Mutating a nanobody against a bacterial PIN domain protein

The starting design is a 125-residue nanobody, modelled with all three CDR loops against a largely helical patch of a bacterial PIN domain-containing protein.

Target: MKFLLDSVICIDHFNGIDAATDFIRGEKESSLISVITRAEVLTGFGDDIPRDVFALLDALPHLPIERETADHAALLRQRYHWKLPDAFQAALALQYDCKLVTRNTKDFDPERHGFVIVPYRT

Starting nanobody: EVQLLESGGGLVQPGGSLRLSCAASGRSLLLYIIGWFRQAPGKGREFVATINFLGGRTYYGDSVKGRFTISRDNSKNTAYLQMNSLRAEDTAVYYCAAREITGGSTLTASNVEYWGQGTQVTVSS

Co-folded model of the target and the binder:
Amino acid sequence: MKFLLDSVICIDHFNGIDAATDFIRGEKESSLISVITRAEVLTGFGDDIPRDVFALLDALPHLPIERETADHAALLRQRYHWKLPDAFQAALALQYDCKLVTRNTKDFDPERHGFVIVPYRT
Amino acid sequence: EVQLLESGGGLVQPGGSLRLSCAASGRSLLLYIIGWFRQAPGKGREFVATINFLGGRTYYGDSVKGRFTISRDNSKNTAYLQMNSLRAEDTAVYYCAAREITGGSTLTASNVEYWGQGTQVTVSS
């Protein structure tokens, strides 16, 4: 089983939330990110981005966004009314047979969306 | 709503081939896992094959692996089951089945949301 980490999971780790750190370290060999996660995580830092942020992000495989991904994200956004970055994350998870790991249950309710895993509460 | 319409069933000799079609209306199959189940007389519905329309990933039941091929045509909103090297034990009513892809990566008889009405395949001398 492969895990696509949503941005909030990485952000929680860098904010010192132990449950996030434990998940990332425990599932390191099965975890991936997208360039959307990368961009959103980096956006949260100022001009002086710590080296350990790049060390973590660079250590994870990145799923590519291609034309097919965009077509699927558009359809998912139409169907579920997700914001476009969320629709891309869902499209990637579904395209590559991954579980989307997130705390965003407002958009990604795991009871409705079985591809979603909520790994911890904060 | 999704409506599923199977076609292509019929009578065929052992060793022969058939191609089943499952045309969908109402919604794009790109948001669905589509599959085929079959039901022989006196038995439950047996999983045959699935295709994830989004990524094109396929999965086959052990009894049909290597003989059957599931495929898709996005422009026609249609899934196909190519059945080769048919045997008497393949005789069954074949049902097209669908579930929204966000429900998970697997299709089982208990999690199907939409069933077709079925098409008879008979393999007989």

Numbering runs sequentially along each chain, without an antibody scheme. In CDR1, R27, L30 and L31 lie against the target helix bearing L75, L76 and R79. In CDR2, L54 meets target H72 and L94, and R57 forms a salt bridge with target D97. In CDR3, E100 pairs with target R79 and Y80, I101 rests on target L94, and T102 sits against target Y80, H113 and F115.

All structures and outcomes here come from computer prediction, not from an assay. Each step mutates the incumbent, the best nanobody so far, and is compared with it.

1. What follows from F to R at position 53, L to F at position 54 and I to V at position 101? Result: The variant is predicted to bind more weakly, so the starting design stays. F53 has no steady contact to lose, but L54 packs against target H72 and L94, and I101 against L94. Reshaping both may spoil that hydrophobic fit, though the variant's placement is too uncertain to tell.

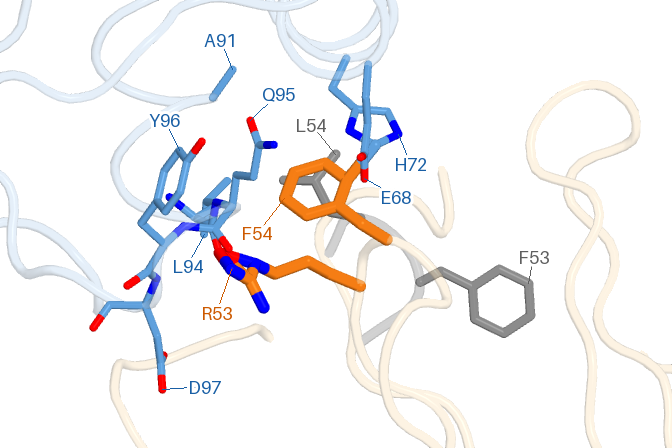
L to F at position 54 and F to R at position 53 near target H72, L94 and Q95, with old side chains gray, new ones orange and target residues blue. In every panel, a dashed line is a polar contact in that particular model; only those that persist from model to model count as bonds in the text.

2. How does the design fare with S to H at position 28 and T to V at position 102? Result: The modelled interaction gets stronger, and this variant becomes the incumbent. H28 reaches target L75, where serine made no steady contact. V102 gives up threonine's hydrogen bonds to target Y80 and H113, but still packs against them and F115 and keeps the backbone hydrogen bond to G114. A nonpolar group of the same size plausibly suits these rings, although either mutation could supply the gain. Elsewhere, the L30 backbone gains a hydrogen bond to target H72, and L54 reaches target Q95.

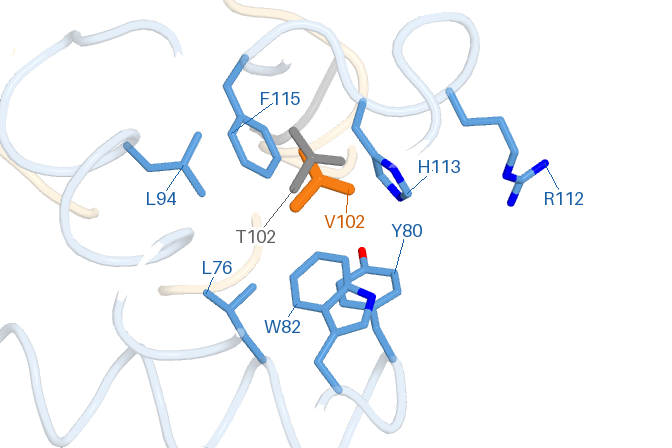
T to V at position 102, beside target Y80, H113 and F115.

3. What is the effect of R to P at position 57 and G to P at position 103? Result: The pair is predicted to destabilize the complex greatly and is dropped. In the incumbent, R57 lies against target D97, while G103 only grazes target R112 and G114. Proline restricts the backbone and lacks an amide hydrogen, so either loop might be distorted.

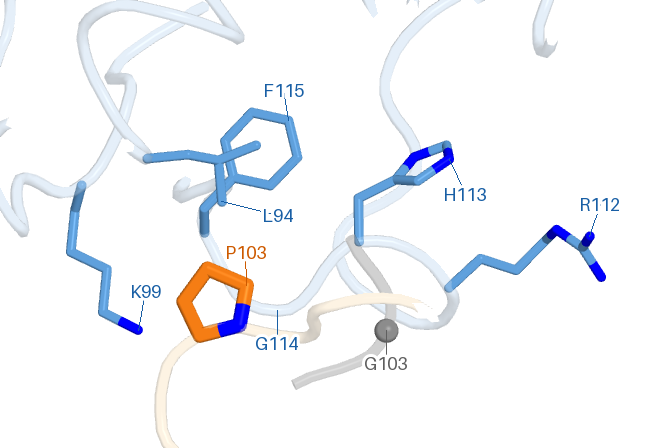
G to P at position 103, overlaid on the earlier design's pose near target R112, H113 and G114.

4. What does E to M at position 100 do? Result: It underperforms badly in silico and is not kept. E100 forms a salt bridge with target R79 and a hydrogen bond with Y80. Methionine has similar reach but no carboxylate, which suggests that these polar links matter more than filling the space.

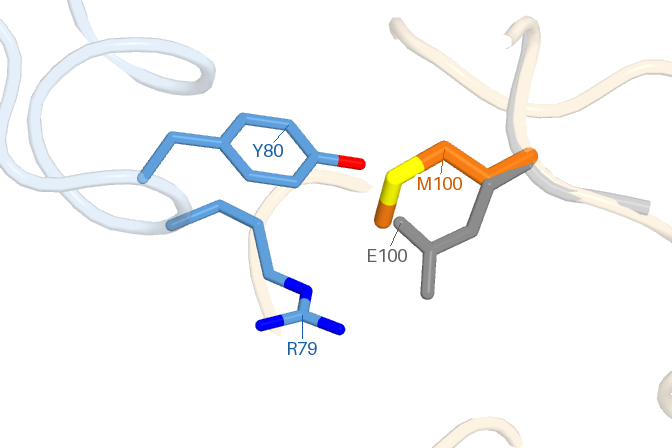
E to M at position 100, overlaid on the earlier design's pose beside target R79 and Y80.

5. What comes of I to V at position 101 with V to I at position 102? Result: Predicted binding is much weaker, and the incumbent stands. The swap removes a carbon from the contact with target L94 and adds one against Y80, H113 and F115. Both sites may be sensitive to shape, but their effects cannot be separated here.

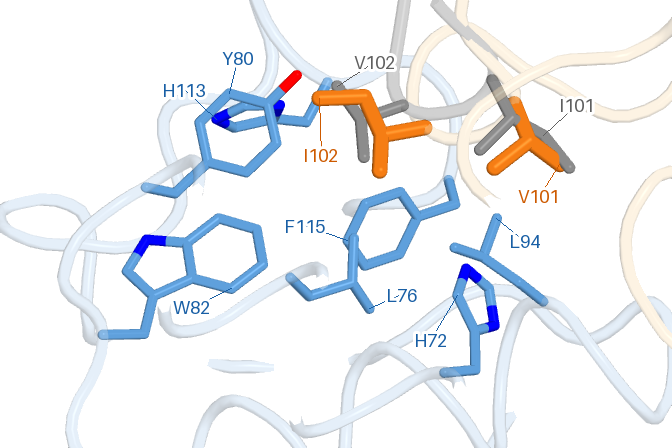
I to V at position 101 and V to I at position 102, near target Y80, L94 and F115.

6. How does G to S at position 104 play out? Result: It is expected to hurt considerably and is discarded. G104 has no steady contact with the target, so contacts do not explain this. CDR3 may need a backbone shape that glycine adopts more easily.

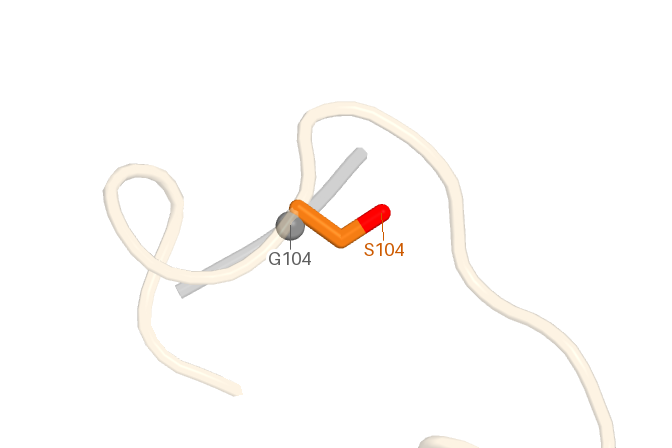
G to S at position 104, with no target residue near enough to draw.

7. What happens with R to E at position 27, L to T at position 30 and G to I at position 103? Result: The modelled interaction gets far weaker, and none is retained. R27 lies against target R79 despite their like charges, so glutamate looks attractive on paper. However, threonine offers target L75 less nonpolar surface than L30 does, and isoleucine adds bulk near target R112 and G114. The charge reversal cannot be judged on its own.

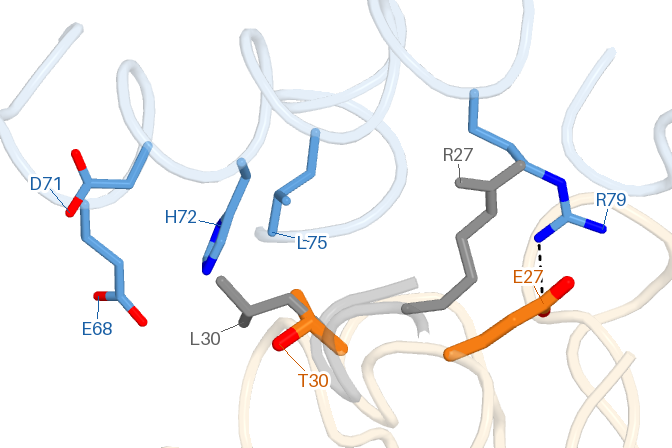
R to E at position 27 and L to T at position 30, facing target H72, L75 and R79.

8. What is the outcome of V to Y at position 102? Result: Tyrosine is predicted to destabilize the complex severely, so valine stays. V102 nestles against target Y80, H113 and F115, and the modelled variant finds no reliable position. A large ring probably crowds this site.

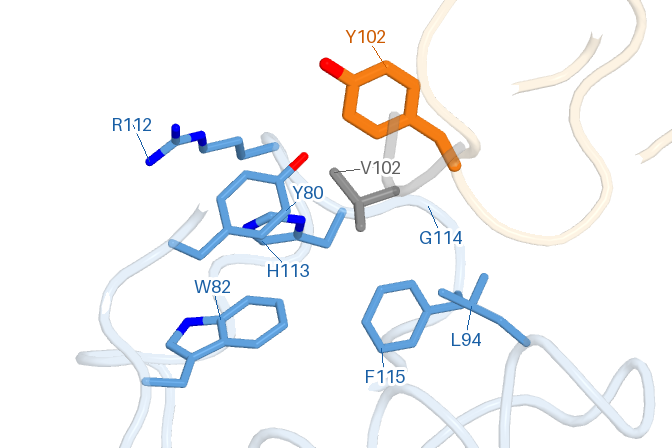
V to Y at position 102, among target Y80, W82, H113 and F115.

9. How does R to D at position 57 compare? Result: This variant is predicted to bind much more weakly and is set aside. R57 rests against target D97. Aspartate shortens the side chain and brings a negative charge toward another, so lost packing and repulsion are both plausible causes.

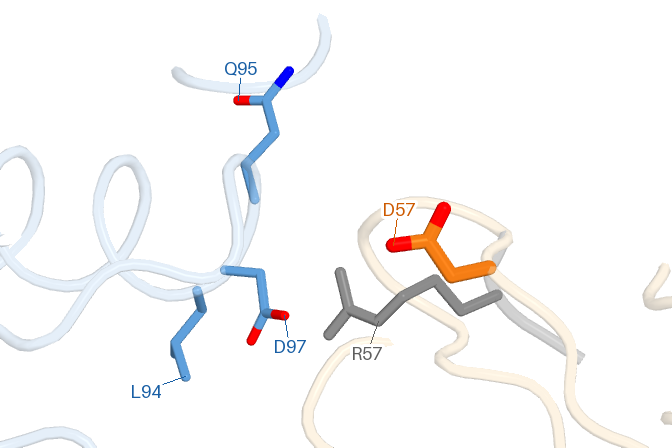
R to D at position 57, near target L94, Q95 and D97.

10. What follows from R to Y at position 57, E to D at position 100 and V to A at position 102? Result: The trio underperforms by a wide margin in silico, leaving the incumbent in place. Tyrosine removes the positive charge beside target D97, aspartate may fall short of target R79 and Y80, and alanine offers less surface to the rings around position 102. Any of these could contribute.

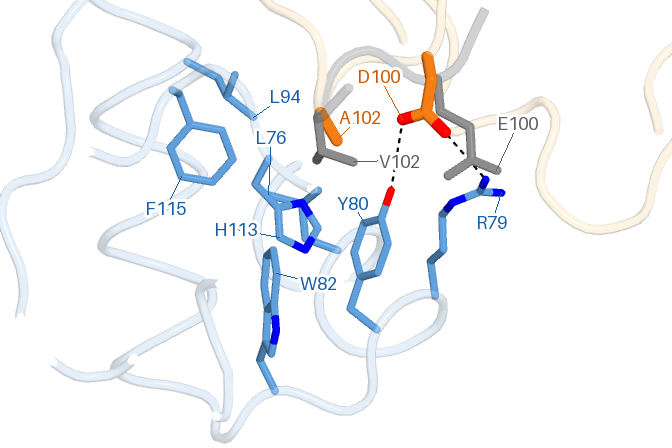
E to D at position 100 and V to A at position 102, near target R79, Y80 and F115.

11. What does V to D at position 102 bring? Result: The modelled interaction weakens sharply, and the mutation is dropped. Aspartate is close to valine in size, but places a charge against target Y80, H113 and F115. Since neutral threonine fits here, the cost of shielding that charge from water is a likely cause.

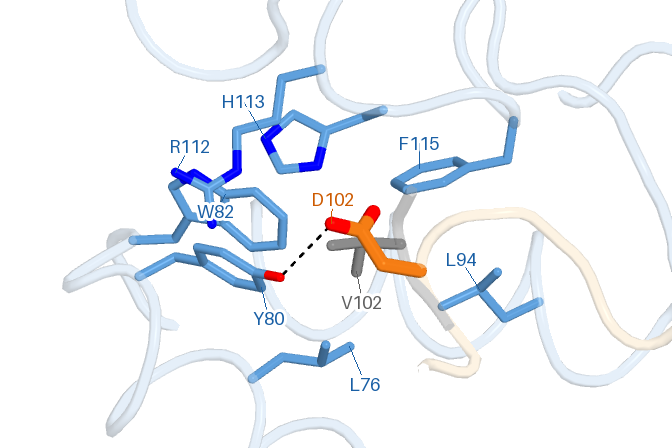
V to D at position 102, beside target Y80, H113 and F115.

12. How does the design respond to L to R at position 30? Result: Arginine is expected to hurt a great deal and is not adopted. L30 packs against target L75, and its backbone hydrogen-bonds to H72. A long, charged side chain probably suits this spot less well than a compact hydrophobic one.

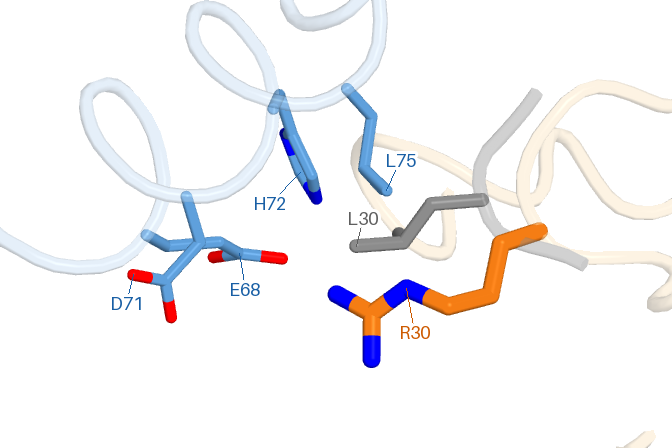
L to R at position 30, near target E68, D71, H72 and L75.

13. What is the effect of F to W at position 53 with V to I at position 102? Result: Predicted binding falls steeply, so the incumbent remains. F53 only brushes target E68, whereas V102 sits against target Y80, H113 and F115. Isoleucine at 102 also features in step 5, hinting at a tight size limit, but it is never tried alone.

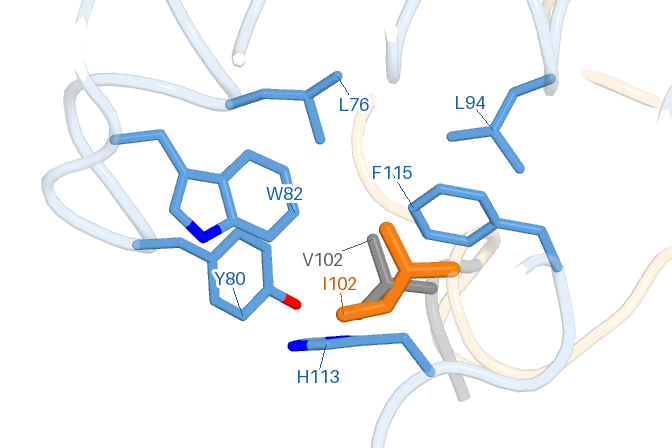
V to I at position 102, near target Y80, W82 and F115.

14. What happens with L to I at position 30, G to K at position 103 and A to L at position 109? Result: The variant outperforms the incumbent in silico and replaces it. I30 packs against both target H72 and L75, though the backbone hydrogen bond to H72 is gone. K103 forms a backbone-to-backbone hydrogen bond with target G114, which glycine only grazed. Position 109 makes no steady contact before or after. Better packing and a better-anchored CDR3 are both possible explanations.

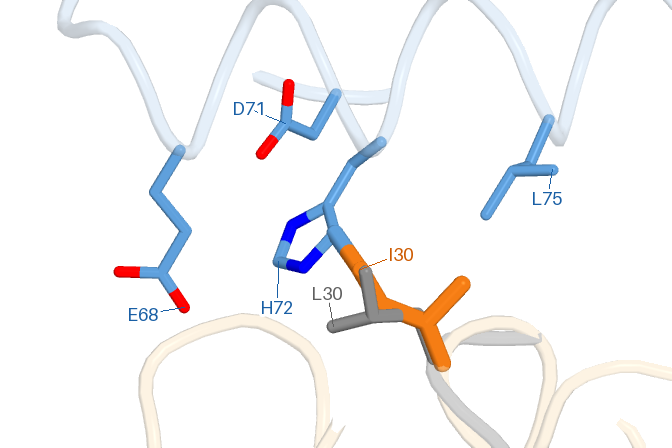
L to I at position 30, beside target H72 and L75.

15. What comes of I to S at position 30, L to Y at position 31 and L to H at position 54? Result: Together they are predicted to destabilize the complex heavily and are discarded. The original side chains cover target H72, L75, L76, R79, L94 and Q95 between them. All the replacements are more polar and differently shaped, which probably disrupts this broad packing surface.

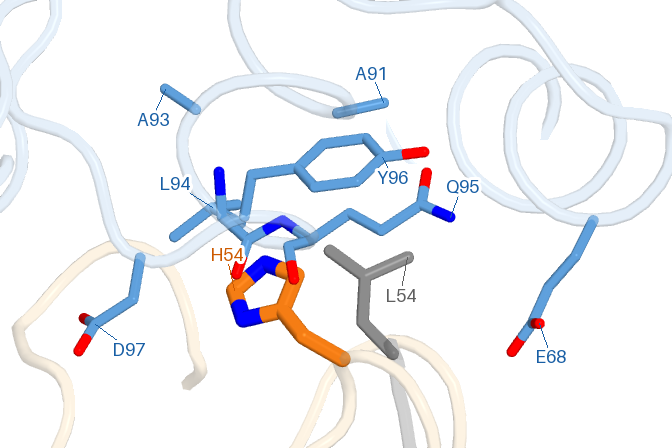
L to H at position 54, overlaid on the earlier design's pose near target E68, L94 and Q95.

16. How does L to F at position 31 fare? Result: The modelled interaction gets much weaker, so leucine stays. L31 fits against target L75, L76 and R79. Phenylalanine is also hydrophobic, so its larger, flat shape is the likelier problem, consistent with the tyrosine in step 15.

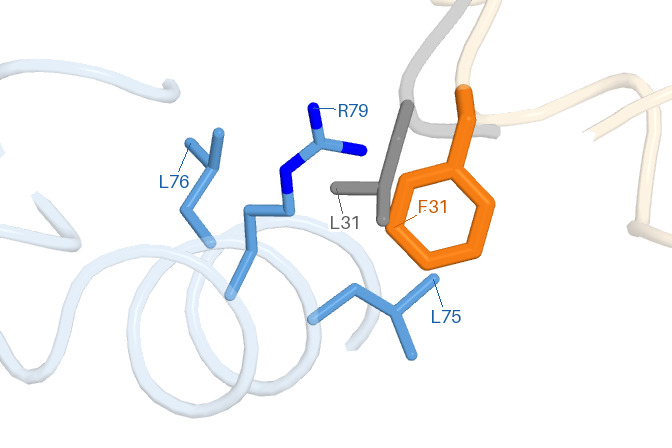
L to F at position 31, against target L75, L76 and R79.

17. What does G to N at position 55 do? Result: This variant is predicted to bind more tightly and becomes the incumbent. G55 makes a backbone hydrogen bond to target E68; N55 instead hydrogen-bonds to the backbone of target L94 and packs against Q95. R57 gives up hydrogen bonds to the backbone of target L94 and Q95 and regains its salt bridge with D97, while H28 loses contact with target L75. The asparagine amide may take over at the helix end, freeing the arginine to pair with the acid.

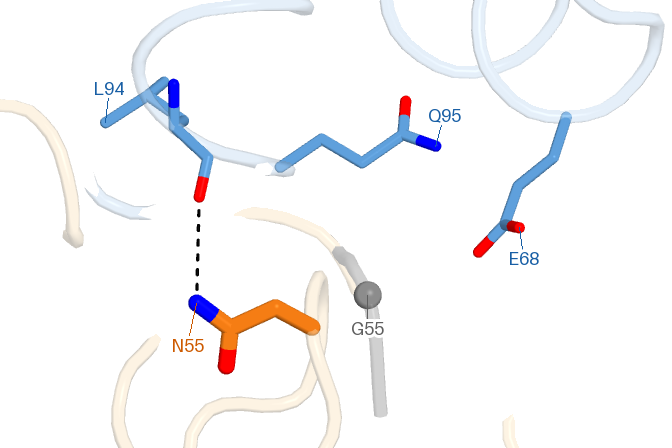
G to N at position 55, near target E68, L94 and Q95.

The best design overall carries H28, I30, N55, V102, K103 and L109 from steps 2, 14 and 17. It far outperforms the start in silico, though its predicted interface is only moderately confident.

Final nanobody: EVQLLESGGGLVQPGGSLRLSCAASGRHLILYIIGWFRQAPGKGREFVATINFLNGRTYYGDSVKGRFTISRDNSKNTAYLQMNSLRAEDTAVYYCAAREIVKGSTLTLSNVEYWGQGTQVTVSS

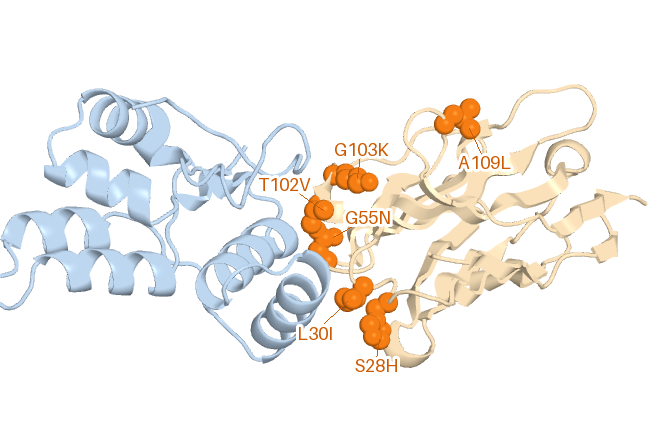
The final complex, with the target pale blue, the nanobody pale orange and side chains that differ from the start as orange spheres.

Against this target, the predictions favor aliphatic side chains at nanobody positions 30, 31, 54 and 101, covering target H72, L75, L76 and L94. They favor a small, neutral residue at 102, with valine in the best design, against target Y80, H113 and F115, plus backbone pairing from 102 and 103 to target G114. The preferred polar partners are glutamate at 100 for target R79 and Y80, arginine at 57 for target D97, and asparagine at 55 for the target L94 backbone. Glycine is worth keeping at 104. Single mutations argue against an aromatic ring at 31 or 102, a positive charge at 30, a negative charge at 57 or 102, and loss of the carboxylate at 100. The preferences at 54, 101 and 103 are less certain because those positions only change alongside others.